User: What surface does this antibody Fv cover on its target, a cupin domain-containing protein from Dongia sp.?

Target: MGVKLIRFGSNPPAIETGMPGNVISGNPSTKLQNYYTDQTGQFFAGIWESAPGKWQVSYGEEEFCAILAGKAVLTNVEGVAETFQKGDAFVIPKGFTGSWETIEAVKKWYVIFEPKV

Starting design: VH: DVQLQESGPSLVKPSQTLSLTCSVTGDSVRRNRRSWIRKFPGNRLEYMGFVALENIISYNPSLKSRISITRDTSKNQYYLDLNSVTTEDTATYYCANLEKGYWGQGTLVTVSA VL: DIVLTQSPATLSVTPGNSVSLSCRASQSLENKRHWYQQKSHESPRLLIKYASILISGIPSRFSGSGSGTDFTLSINSVETEDFGMYFCQQSQQSIYTFGGGTKLEIK

Model: It covers several strands and their adjoining loops. With each chain numbered sequentially, the target offers a largely hydrophobic patch of Leu32, Phe44, Trp48, Tyr110 and Ile112, along with charged residues including Glu16, Glu61, Glu63, Lys108 and Glu114. The binder meets it mainly through CDR-H1 and CDR-H2 of VH. All structures and outcomes here are computed predictions, untested by experiment.

User: With the starting design as the baseline, what does VH Glu54 to Leu do?

Model: Predicted affinity is essentially unchanged, so the baseline keeps Glu. This CDR-H2 glutamate lies against target Leu32, Trp48 and Ile112 and forms a salt bridge with target Lys108, but sits near the like charge of target Glu63. Leucine gives up both charge interactions and adds contact with target Tyr110, so gains and losses may cancel.

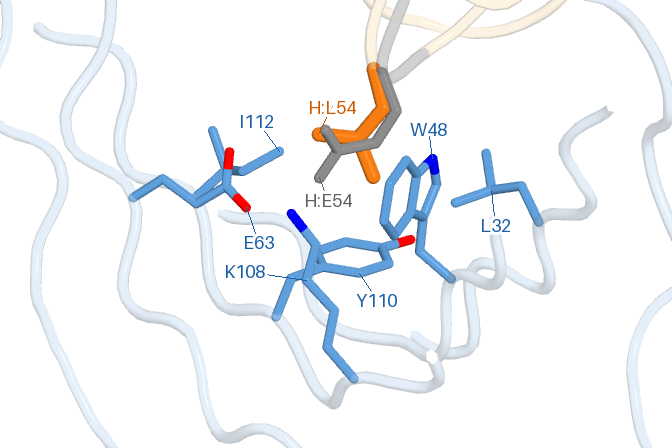
VH Glu54 to Leu, with the old side chain gray, the new one orange, and target residues including Trp48, Glu63 and Lys108 blue. The close-ups each come from a single predicted structure, whose polar contacts are dashed; the discussion ignores those that don't recur across predictions.

User: What about VH Asn55 to Phe?

Model: This mutant comes out far behind in the prediction. The CDR-H2 asparagine only grazes target Met19, Pro20 and Gly21. With phenylalanine the binder cannot be placed reliably, so there are no new contacts to explain the loss.

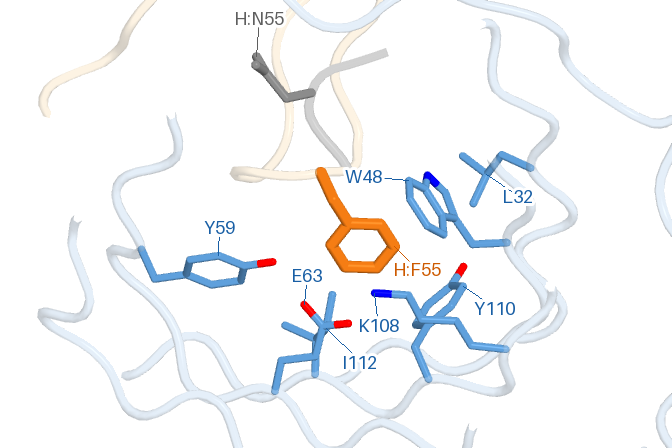
VH Asn55 to Phe, shown with target residues including Trp48, Tyr59 and Glu63.

User: And VH Arg34 to Lys?

Model: It is expected to enhance affinity and becomes the baseline. Neither side chain at this CDR-H1 position keeps a consistent contact with the target, and elsewhere VH Arg30 loses touch with target Phe44. The contacts do not explain the gain, though an indirect effect on the loop is possible.

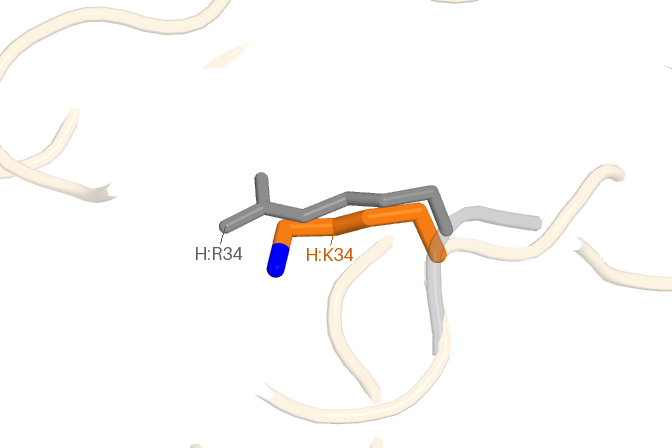
VH Arg34 to Lys, with no target residue near enough to be drawn.

User: How does VH Arg30 to Leu fare?

Model: It comes out ahead in the prediction and is carried forward. In CDR-H1, arginine makes salt bridges with target Glu61 and Glu114 and a hydrogen bond to the backbone of target Gly60. Leucine loses these bonds but still rests against both glutamates and reaches target Phe44, while framework VH Thr73 gains contact with target Glu114. Nonpolar packing may be worth more here than charge pairs that must compete with water.

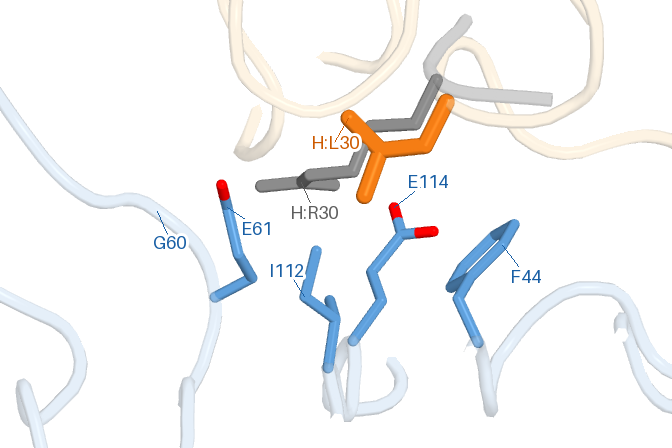
VH Arg30 to Leu, with target Phe44, Glu61 and Glu114.

User: What happens with VH Phe50 to Trp and VH Glu54 to Ala together?

Model: The pair is expected to reduce affinity sharply, so neither stays. Either ring at VH position 50, in CDR-H2, touches target Glu16. Alanine keeps only target Leu32, losing Trp48, Ile112 and the salt bridge to Lys108. Leaving that patch uncovered is a plausible cause, but the tryptophan's share is unknown.

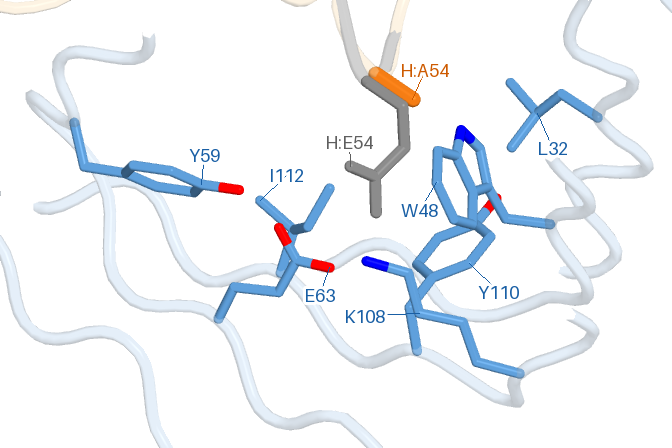
VH Glu54 to Ala, with target Leu32, Trp48, Lys108 and Ile112.

User: And VH Ser28 to Gly with VH Ile56 to Val?

Model: This mutant comes out ahead in the prediction, and both replacements join the baseline. The CDR-H1 serine touches target Gly41 and hydrogen-bonds to target Glu114. Glycine hardly reaches that glutamate, but the backbones of VH Val29 and Leu30 now bond to it, and VH Arg31 meets target Phe44. In CDR-H2, valine keeps target Thr17, Gly18 and Leu32 while trading Thr30 and Lys31 for Glu16. Glycine's flexibility may let its loop settle better, although neither replacement can be credited alone.

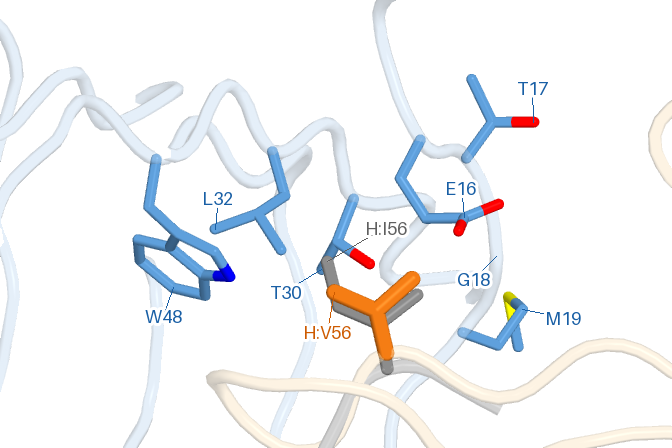
VH Ile56 to Val, with target Glu16, Thr17, Gly18, Thr30 and Leu32.

User: What does VL Ser94 to Gly do?

Model: It is expected to reduce affinity and is not kept. This CDR-L3 serine brushes target Glu16 and Thr17, whereas glycine makes no lasting contact. So faint an interaction explains little, and a looser loop may contribute.

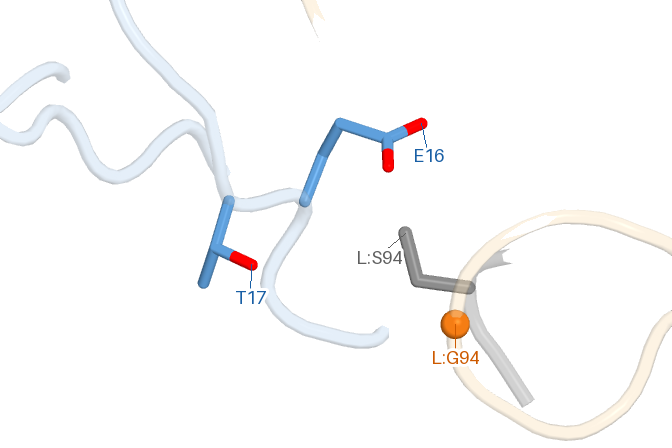
VL Ser94 to Gly, with target Glu16 and Thr17.

User: What about VH Asn55 to Ser?

Model: The prediction puts it level with the baseline, which retains Asn. Serine skims target Met19, Pro20 and Gly21 just as asparagine does, suggesting that either small polar residue fits.

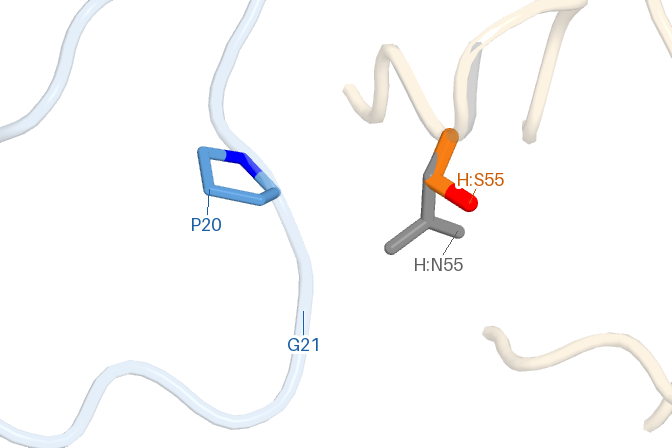
VH Asn55 to Ser, with target Pro20 and Gly21.

User: And VH Asn55 to Lys combined with VH Ile57 to Glu?

Model: Together they fall far behind in the prediction and are dropped. Lysine settles against target Pro20. Glutamate, also in CDR-H2, preserves isoleucine's main-chain hydrogen bond with target Met19 and adds a bond to the backbone of target Gly21. Meanwhile, VH Val56 loses target Gly18 and VH Thr73 loses target Glu114. The new contacts may not repay the cost of partly burying two charges, but the replacements cannot be judged separately.

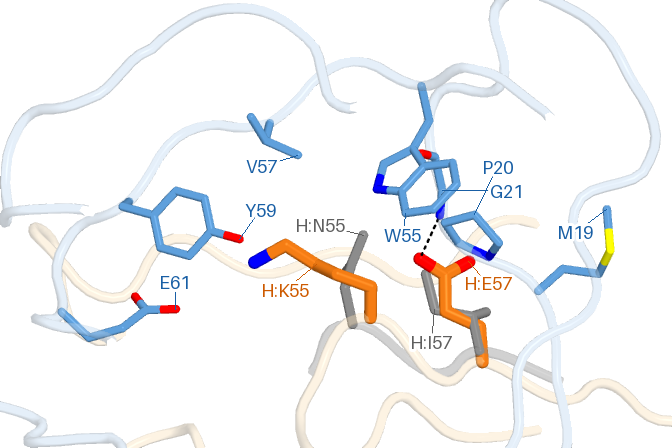
VH Asn55 to Lys and VH Ile57 to Glu, with target Met19, Pro20 and Gly21.

User: How do VH Gly28 to Thr and VH Leu53 to Phe do as a pair?

Model: They are expected to reduce affinity greatly, and the baseline stands. The CDR-H2 leucine nestles among target Asn34, Phe44, Tyr110 and Ile112, while the glycine just brushes target Glu114. The mutant yields no trustworthy arrangement of the complex, so crowding at either position is only a guess.

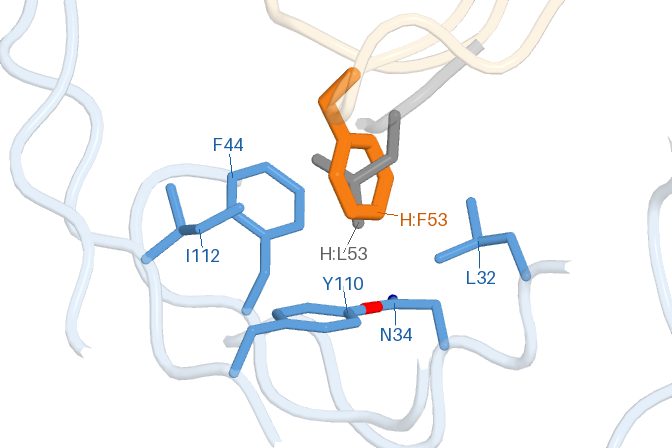
VH Leu53 to Phe, with target Asn34, Phe44, Tyr110 and Ile112.

User: What does VH Leu30 to Phe do?

Model: It comes out far behind in the prediction, so Leu stays. The ring still touches target Phe44 and Glu114 but loses Glu61, and the backbone bonds from VH positions 29 and 30 to target Glu114 disappear. The bulkier side chain probably displaces the loop.

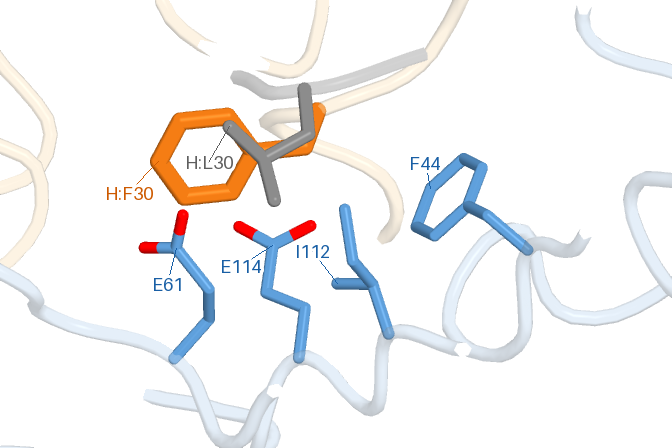
VH Leu30 to Phe, with target Phe44, Glu61 and Glu114.

User: And VH Leu53 to His?

Model: A large reduction in affinity is expected, and the mutant is set aside. Histidine hydrogen-bonds to target Asn34 and Tyr110 and gains Leu32, but both it and VH Arg31 lose contact with target Phe44. This site appears to value an aliphatic fit above added polar bonds.

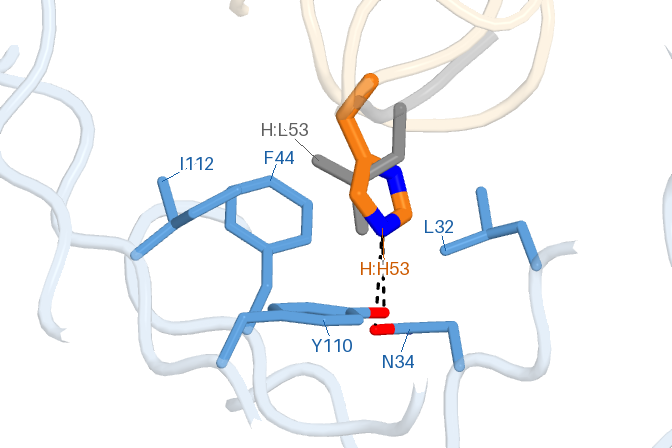
VH Leu53 to His, with target Leu32, Asn34, Phe44 and Tyr110.

User: What about VH Gly28 to Lys?

Model: The prediction places it behind the baseline, which keeps Gly. Lysine lies against target Gly41 and Glu114, yet VH Val29 and Leu30 lose their backbone bonds to that glutamate, and VH Arg31 leaves target Phe44. This single replacement supports the idea that glycine helps by letting its neighbours engage.

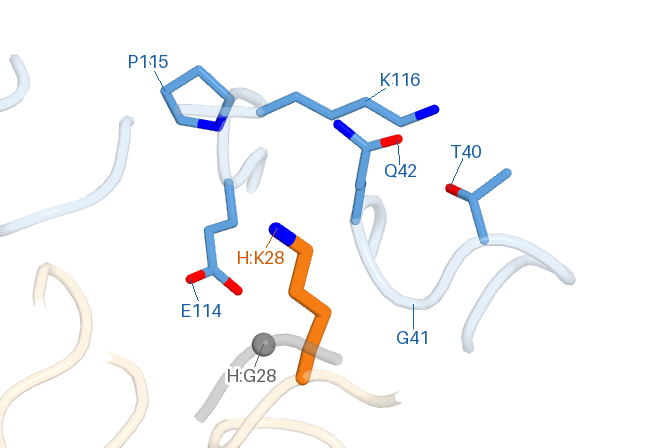
VH Gly28 to Lys, with target residues including Gly41 and Glu114.

User: How does VH Gly28 to Ser fare alongside VH Glu54 to Leu?

Model: The combination is expected to reduce affinity and is not adopted. Serine regains its hydrogen bond to target Glu114, but the same neighbouring contacts vanish as with lysine. Leucine keeps target Trp48, Tyr110 and Ile112 while losing Leu32 and the Lys108 salt bridge. Since that leucine is neutral in the starting design, serine is the likelier cause, though the backgrounds differ.

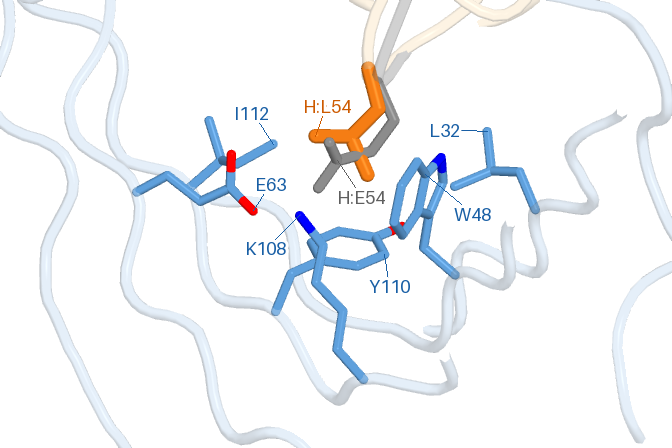
VH Glu54 to Leu, with target Leu32, Trp48, Lys108 and Tyr110.

User: And VH Glu54 to Tyr?

Model: It comes out behind in the prediction, leaving Glu in place. Tyrosine covers the same hydrophobic residues and exchanges the salt bridge for hydrogen bonds to target Glu63 and Lys108. However, VH Leu53 loses target Tyr110 and Ile112 while gaining Leu32, and VH Phe50 loses target Glu16. The large ring seems to fit at its neighbours' expense.

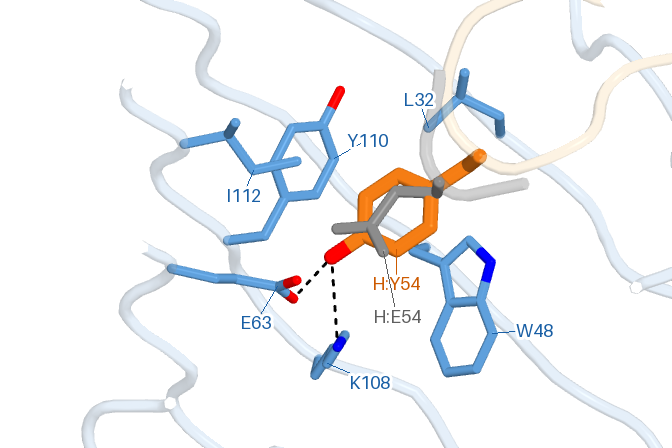
VH Glu54 to Tyr, with target Trp48, Glu63, Lys108, Tyr110 and Ile112.

User: Which design is best overall?

Model: It is the one carrying VH Ser28 to Gly, Arg30 to Leu, Arg34 to Lys and Ile56 to Val, with VL unchanged. It comes out far ahead of the start in the prediction, and its interface is modelled with confidence.

Final design: VH: DVQLQESGPSLVKPSQTLSLTCSVTGDGVLRNRKSWIRKFPGNRLEYMGFVALENVISYNPSLKSRISITRDTSKNQYYLDLNSVTTEDTATYYCANLEKGYWGQGTLVTVSA VL: DIVLTQSPATLSVTPGNSVSLSCRASQSLENKRHWYQQKSHESPRLLIKYASILISGIPSRFSGSGSGTDFTLSINSVETEDFGMYFCQQSQQSIYTFGGGTKLEIK

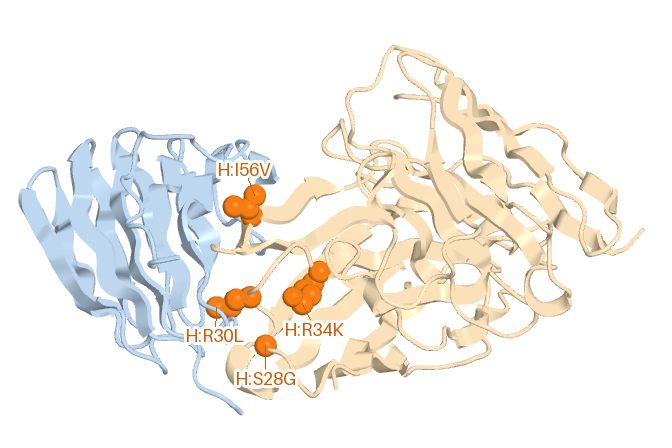
The whole final complex, with the target pale blue, the binder pale orange and side chains that differ from the start as orange spheres.

User: What does this target want from a binder?

Model: The predictions favor medium-sized aliphatic side chains around target Phe44, namely leucine at VH positions 30 and 53. They also favor glycine at VH position 28, apparently so that the adjacent backbone can bond to target Glu114, and lysine over arginine at VH position 34, for unclear reasons. VH position 54 seems to need enough length to reach target Trp48 and Ile112 without aromatic bulk, as glutamate or leucine provides, and VH position 55 suits a small polar residue.

Around that core, the modelled interface includes VH Arg33 and Phe50 at target Glu16, VH Arg31 at target Gln39 and Phe44, VH Val56 at target Thr17, Gly18 and Leu32, and the main-chain bond between VH Ile57 and target Met19.

The predictions disfavor phenylalanine at VH position 30 or 55, histidine at 53, tyrosine at 54, and glycine at VL position 94. Extra hydrogen bonds appear to be a poor trade when they cost the surrounding loops their packing.